Designing a minibinder against a DinB family protein

The target is a DinB family protein from Peribacillus, or possibly one domain of it.

Target sequence: MAELKEILLNELEVCQSKIEMFSGMNNSLKGLNAIQASWRDGGGENSIWDIVNHLIFWNERFLHQFMGLPVSKESFSNDSTFFKEKNPALLNEEQWEAAVARLNSVFNEWKEAIHECDEEMLLTPPSPERPWWKTVSSMNLHTAHHIGQIIFIRKRQGSWEPVKWD

Starting binder, 65 residues: SFDDLSADELLALAKESLEGGDEELFFAAFQYFDYHFRPNGKATDEQADEFLDLYNEAVEKRRKR

Backbone model:
Amino acid sequence: MAELKEILLNELEVCQSKIEMFSGMNNSLKGLNAIQASWRDGGGENSIWDIVNHLIFWNERFLHQFMGLPVSKESFSNDSTFFKEKNPALLNEEQWEAAVARLNSVFNEWKEAIHECDEEMLLTPPSPERPWWKTVSSMNLHTAHHIGQIIFIRKRQGSWEPVKWD
Amino acid sequence: SFDDLSADELLALAKESLEGGDEELFFAAFQYFDYHFRPNGKATDEQADEFLDLYNEAVEKRRKR
């Protein structure tokens, strides 16, 4: 029972800030400026910033459902969840720093929610096939998948700074 | 399994679940709709609005208890 929380909390930590087999989000975004974050390798590709928006959207939406809170009625498609900003004036350093801070806030809220929840909640469905621990773990794997994409984009644009093991 | 249901069928299941007091099934149906139907264009805006109204109302009712 206590081990399930520890597994999910460890996954969240690895995705956010740790270096365990791969660089977490904070290390993967380190040193990135707004120009690099908004860079797209072609018109149909996602930028790092687009991916960050996508992660905020899904992590926060699942968090609100986990906490029994309302969710936005705003219409969306999978593509719209990347919130590709078209106005260059909004792709500035202040807005980039705010996006990174918001992503970290959502990760911190998730860690708090898992830490505070009754262990039984993680075993309770929404359905027999989809207990909350499966959703949280899938969400963490989705984050790790996108970290890989972020690192790939940085390598393509020449901004990747290999992390040192501490 | 929800995989074989249309948006209308999933919404009908959710409504029946609420009427029958099966909140766990209702919330499961909503989560599946929100993640698997909505982003993939498998539901109209009208179906999504209705499901979201049911979800948000159910959440607010639970919070008031």

The target's site combines a helical stretch bearing Trp58, Arg61, Phe62 and Gln65, the following loop through Phe76, and a patch around Pro126 and Arg130. Every structure and outcome here reflects a prediction model's view of the interface, with nothing measured in a lab. Each round edits the reference, the best binder so far.

Round 1. Q: Binder Phe30 rests on target Gln65 and Val71, and binder Tyr35 on target Trp58 and Phe62. What does F30L+Y35K do? A: The pair is predicted to diminish binding sharply, leaving no reliable placement. Losing aromatic cover probably hurts, but the edits cannot be separated.

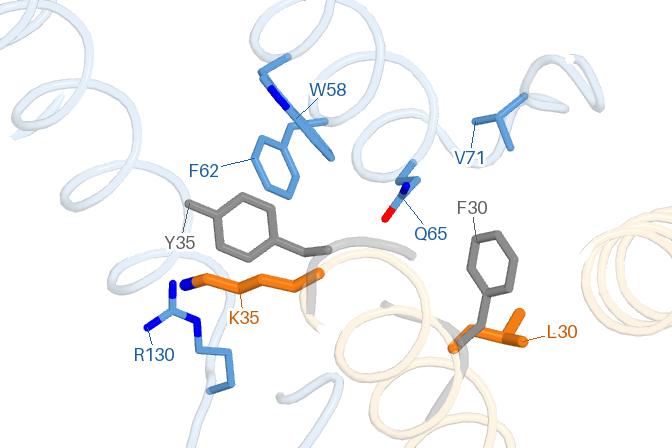
F30L+Y35K overlaid on the reference pose near target Trp58, Phe62, Gln65 and Val71, with old side chains gray, new ones orange and target residues blue. In every panel, a dashed line is a polar contact in that particular model; the description keeps to bonds found in a majority of the models.

Round 2. Q: Binder Arg38 touches target Phe76 and sits near the like charge of target Arg61. How does R38F fare? A: It comes out ahead in the prediction and becomes the reference. The ring meets target Phe57, Trp58, Arg61, Phe76 and Ser77, probably trading repulsion for aromatic packing.

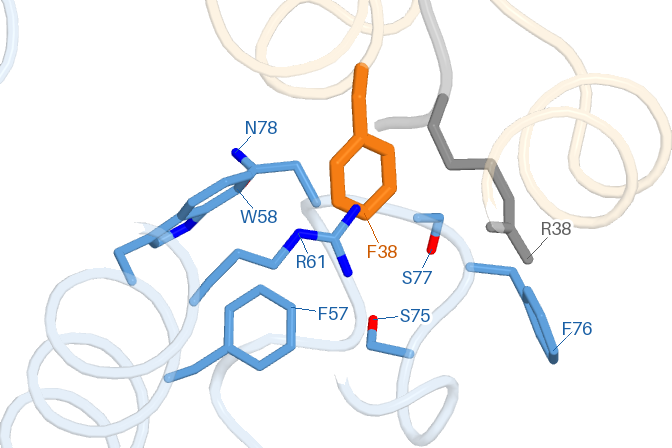
R38F among target Phe57, Trp58, Arg61 and Phe76.

Round 3. Q: Binder Phe27 grazes target Pro126, binder Asp49 pairs with target Lys73 and touches Phe76, and binder Phe51 has no lasting target contact. What about F27I+D49E+F51S? A: The calculation disfavors it. Ile27 settles on Pro126 and Glu49 keeps the salt bridge, but binder Gln31 loses its hydrogen bond to target Thr135. No single edit can be blamed.

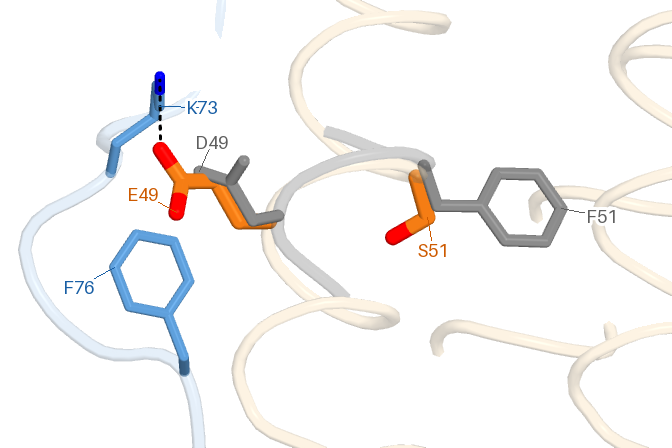
D49E and F51S, with target Lys73 and Phe76.

Round 4. Q: Binder Phe38 occupies the target's aromatic patch, while binder Asn56 touches target Pro70 and hydrogen-bonds to the backbone of Val71. Where does F38Q+N56L land? A: Far behind in the prediction, without a dependable pose. Glutamine lacks the ring and leucine cannot make that bond, so either may matter.

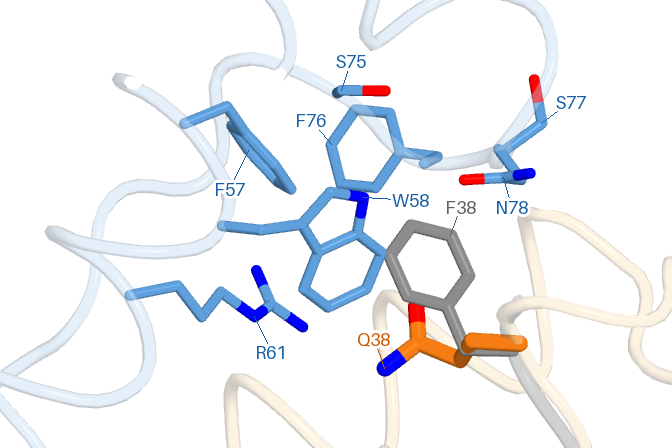
F38Q overlaid on the reference pose near target Phe57, Trp58 and Phe76.

Round 5. Q: Binder Asp34 forms a salt bridge with target Arg61 and a hydrogen bond with Gln65, and binder Pro39 lies on target Trp58. What follows from D34Y+P39N? A: The calculation strongly disfavors it and cannot place the binder confidently. The lost charge, a looser loop, or both could be responsible.

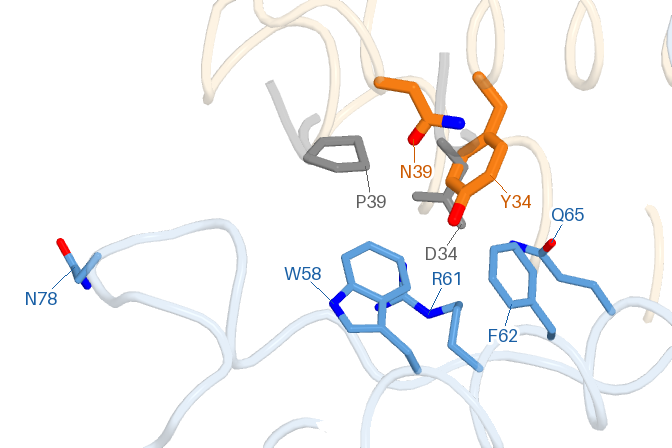
D34Y+P39N near target Trp58, Arg61 and Gln65.

Round 6. Q: Binder Gln31 touches target Pro126 and bonds to Thr135, and binder Asn56 holds the target's Val71 backbone. How does Q31R+N56F compare? A: It is predicted to diminish binding greatly, and no trustworthy pose emerges. Arginine may repel target Arg130, while phenylalanine gives up the backbone bond.

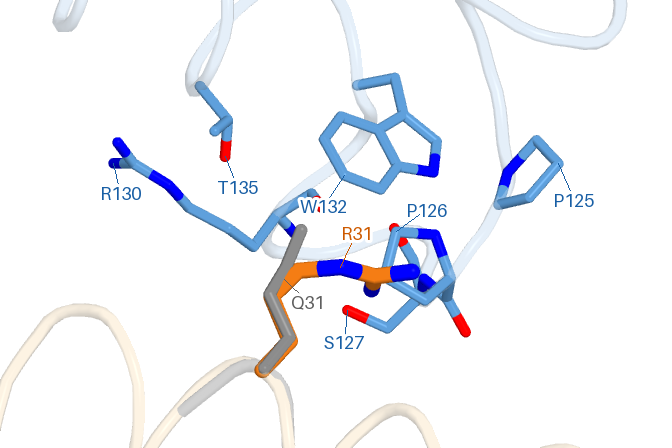
Q31R overlaid on the reference pose near target Pro126, Arg130 and Thr135.

Round 7. Q: Binder Phe30 now leans on target Gln65. What does F30L do alone? A: It comes out behind in the prediction. Leucine only brushes Gln65, suggesting that a broad ring covers this surface better.

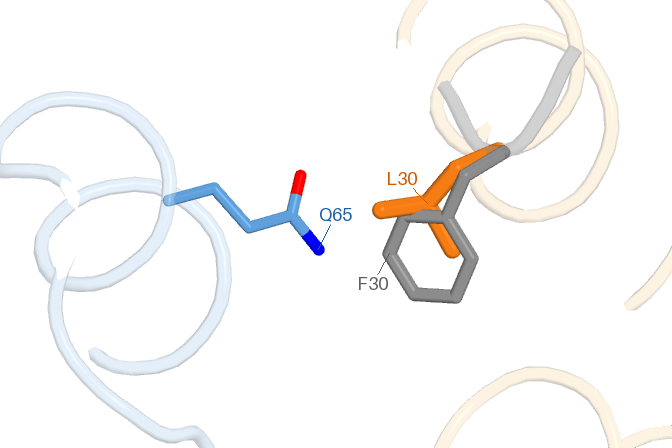
F30L beside target Gln65.

Round 8. Q: Binder Phe38 reaches target Phe57, Trp58, Arg61, Phe76 and Ser77. What happens with F38A? A: It is predicted to diminish binding. Alanine retains only Phe76, and binder Asp49 loses its salt bridge. Evidently the ring contributes packing beyond simply replacing a positive charge.

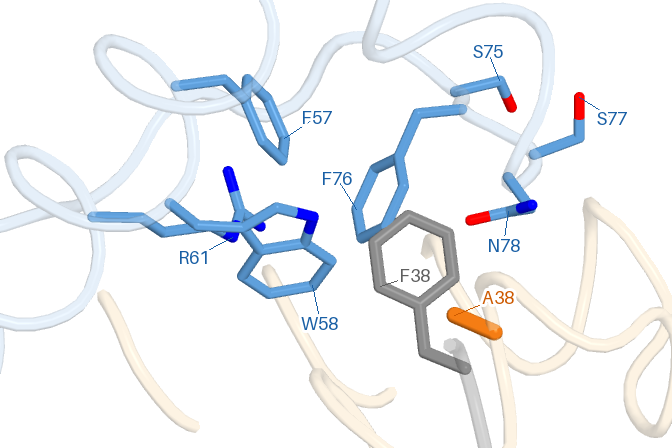
F38A among target Phe57, Trp58, Arg61 and Phe76.

Round 9. Q: Binder Asn56 contacts target Pro70 and the Val71 backbone. What is the verdict on N56A? A: The calculation disfavors it. Alanine makes no stable target contact, and new hydrogen bonds from binder Tyr35 to target Thr135 apparently do not compensate. The amide probably secures the target's loop.

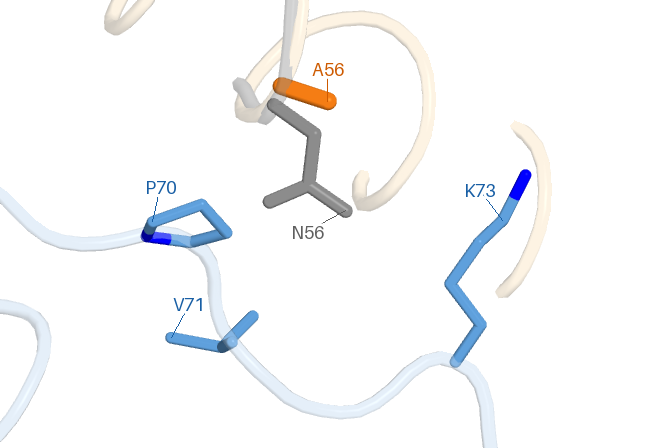
N56A near target Pro70, Val71 and Lys73.

Round 10. Q: Binder Ala48 skims target Phe76, and binder Asp49 touches that residue while pairing with target Lys73. What comes of A48S+D49E? A: The pair is predicted to boost binding, and both edits carry forward. Ser48 rests against Phe76 and hydrogen-bonds to its backbone, while Glu49 preserves the aspartate's contacts. The new bond is a plausible cause, though neither edit is tested alone.

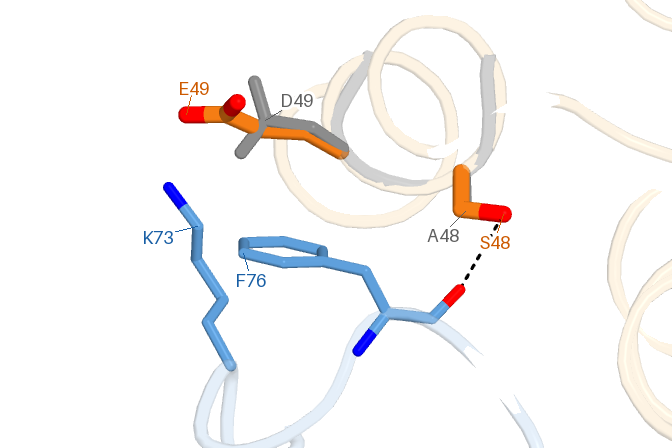
A48S+D49E beside target Lys73 and Phe76.

Round 11. Q: Binder Ala14, in the first helix, has no regular target contact. What does A14G do? A: The prediction is essentially level, so the reference stays. Glycine also stays off the target, which likely explains the indifference.

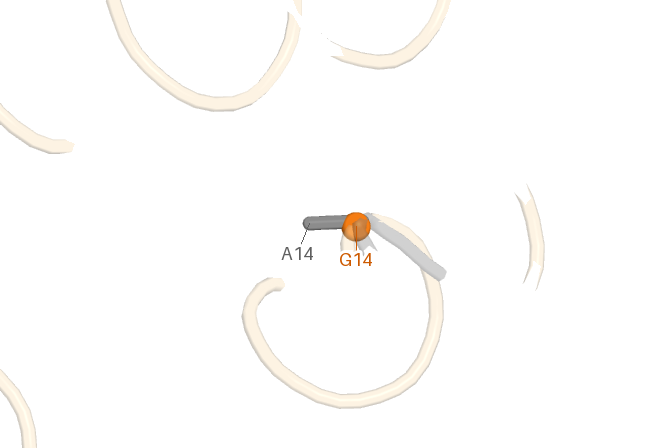
A14G, with no target residue near enough to draw.

Round 12. Q: Binder Phe27 only grazes target Pro126. How does F27I fare alone? A: It falls behind in the prediction. Isoleucine sits more firmly on Pro126, so the contacts do not explain the result.

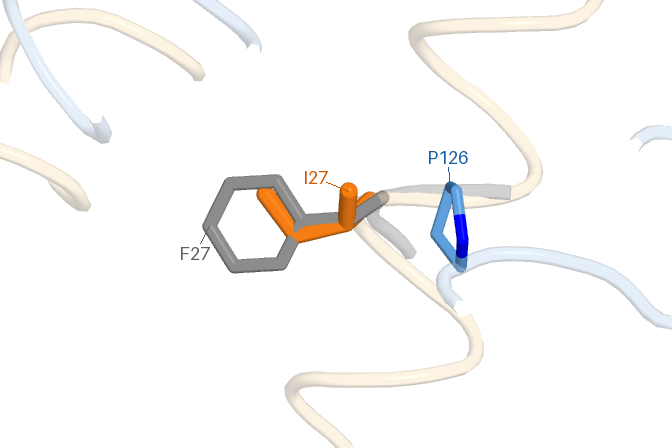
F27I beside target Pro126.

Round 13. Q: Binder Leu52 lies against target Lys73 and Phe76. What about L52K? A: It is heavily disfavored by the calculation, with no credible placement. A long, positive side chain probably sits badly near target Lys73 and Arg61.

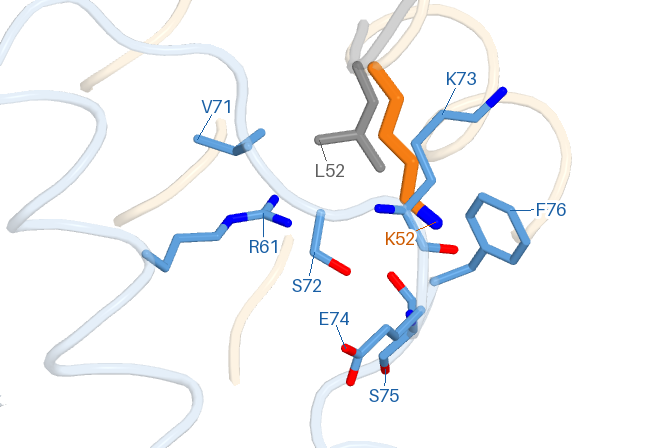
L52K overlaid on the reference pose near target Arg61, Lys73 and Phe76.

Round 14. Q: Binder Phe30 touches target Gln65, binder Phe38 fills the aromatic patch, and binder Asp45 meets target Phe76. Where does F30Y+F38M+D45Q land? A: It comes out behind in the prediction. Tyr30 adds a hydrogen bond to Gln65, but Met38 reaches only target Ser75 and Phe76, Gln45 just brushes Ser75, and binder Glu49 loses its salt bridge. Reduced packing at 38 is a likely contributor.

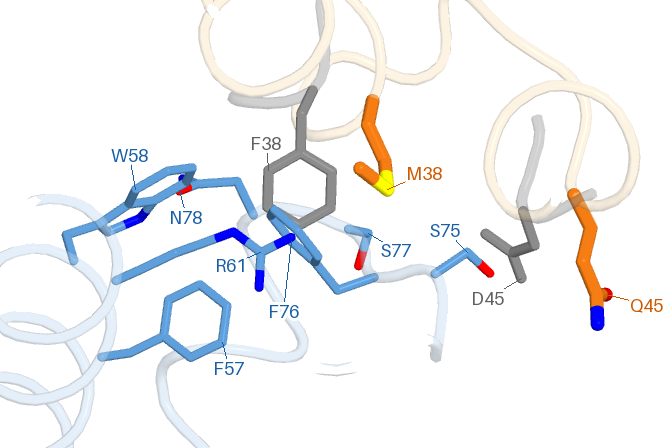
F38M and D45Q, with target Trp58, Ser75 and Phe76.

Round 15. Q: Binder Gln31 contacts target Pro126 and Thr135, binder Tyr35 contacts target Arg130 and Ser138, and binder Arg63 skims target Gly68 and Leu69. What does Q31I+Y35I+R63A do? A: The calculation favors it, making it the reference. Ile31 meets target Phe62, Trp132 and Thr135, Ile35 meets target Phe62 and Arg130, and Ala63 stays clear. Nonpolar packing around Phe62 may outweigh the hydrogen bonds lost at 31 and 35, though the credit cannot be divided.

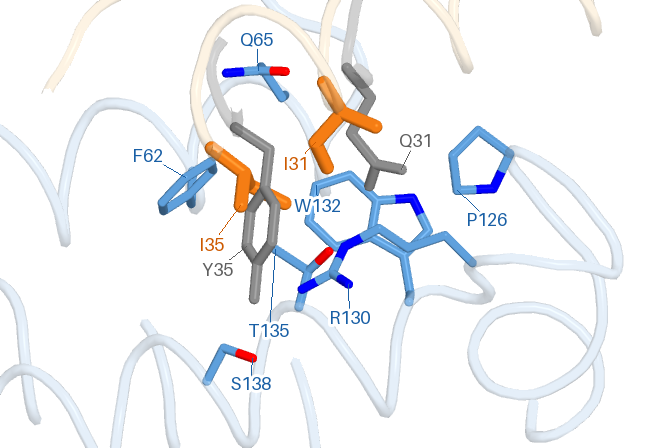
Q31I and Y35I near target Phe62, Arg130, Trp132 and Thr135.

Round 16. Q: Binder Glu24 grazes target Pro126, binder Ile35 touches target Phe62 and Arg130, and binder Phe38 sits in the aromatic patch. How does E24K+I35W+F38Y compare? A: It trails by a wide margin in the prediction. Lys24 still grazes Pro126 and Trp35 adds target Thr135, but Tyr38 keeps only target Phe76, and binder Asp34 slips off target Trp58 and Phe62. The added bulk or the buried hydroxyl may disturb the fit.

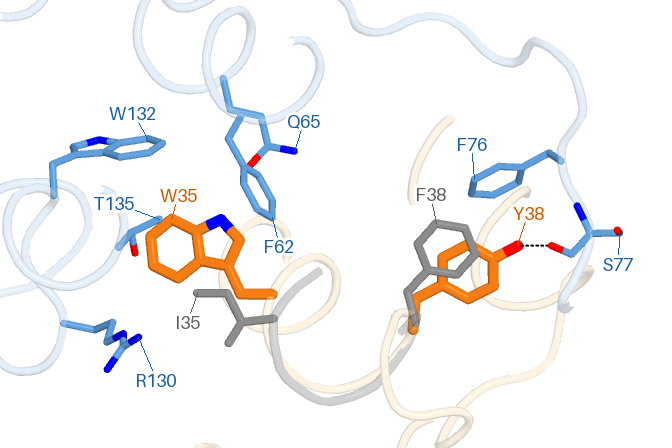
I35W and F38Y near target Phe62, Phe76 and Arg130.

Round 17. Q: Binder Leu52 rests on target Phe76. What follows from L52A? A: It is predicted to boost binding and is kept. Alanine lightly touches target Arg61, Val71 and Phe76, while binder Phe30 regains target Val71. A small, neutral side chain may let the surfaces settle together, consistent with lysine's result here.

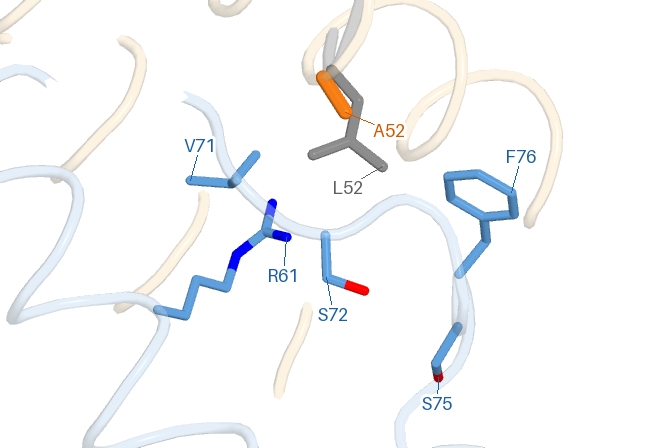
L52A near target Arg61, Val71 and Phe76.

Round 18. Q: Binder Ile35 touches target Phe62 and Arg130, and binder His36 skims Arg130. Binder Tyr55 lies on target Gln65, Pro70 and Val71 and bonds to the Leu69 backbone. What happens with I35A+H36N+Y55F? A: The calculation strongly disfavors it and finds no convincing pose. Lost packing at 35 and the missing hydroxyl at 55 are both plausible causes.

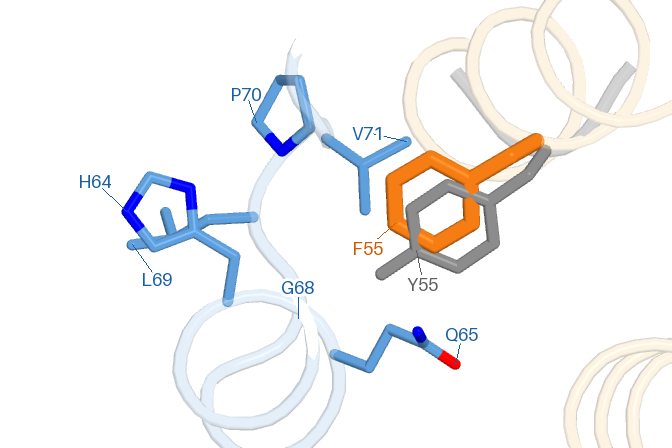
Y55F overlaid on the reference pose near target Gln65, Leu69, Pro70 and Val71.

The overall best comes from round 17 and carries Q31I+Y35I+R38F+A48S+D49E+L52A+R63A. It comes out far ahead of the start in the prediction, with a confidently modelled interface.

Final binder: SFDDLSADELLALAKESLEGGDEELFFAAFIYFDIHFFPNGKATDEQSEEFADLYNEAVEKRAKR

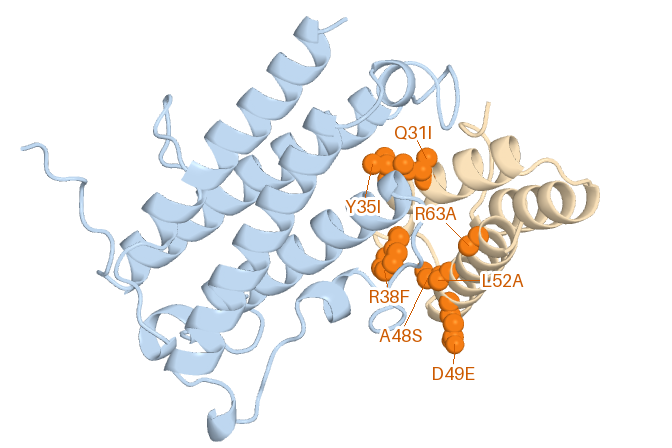
The final complex, with the target pale blue, the binder pale orange and side chains changed from the start as orange spheres.

What does this target want? On the binder's second helix, the predictions favor phenylalanine at 38 against target Phe57, Trp58 and Phe76, and a ring at 30 over target Gln65. Isoleucines at 31 and 35 around target Phe62 are favored as part of a group. Binder Asp34 pairs with target Arg61, and binder Pro39 covers target Trp58, though they are only tested together.

On the third helix, the predictions favor a small residue at 52 and side chains that hydrogen-bond to the target's loop backbone: Asn56 to Val71 and, with less direct evidence, Ser48 to Phe76 and Tyr55 to Leu69. Binder Asp53 supplies the final salt bridge to target Lys73.

The calculations argue against positive charge at binder positions 38 and 52, shrinking Phe30 or Phe38, removing the amide of Asn56, and replacing Phe27 with isoleucine.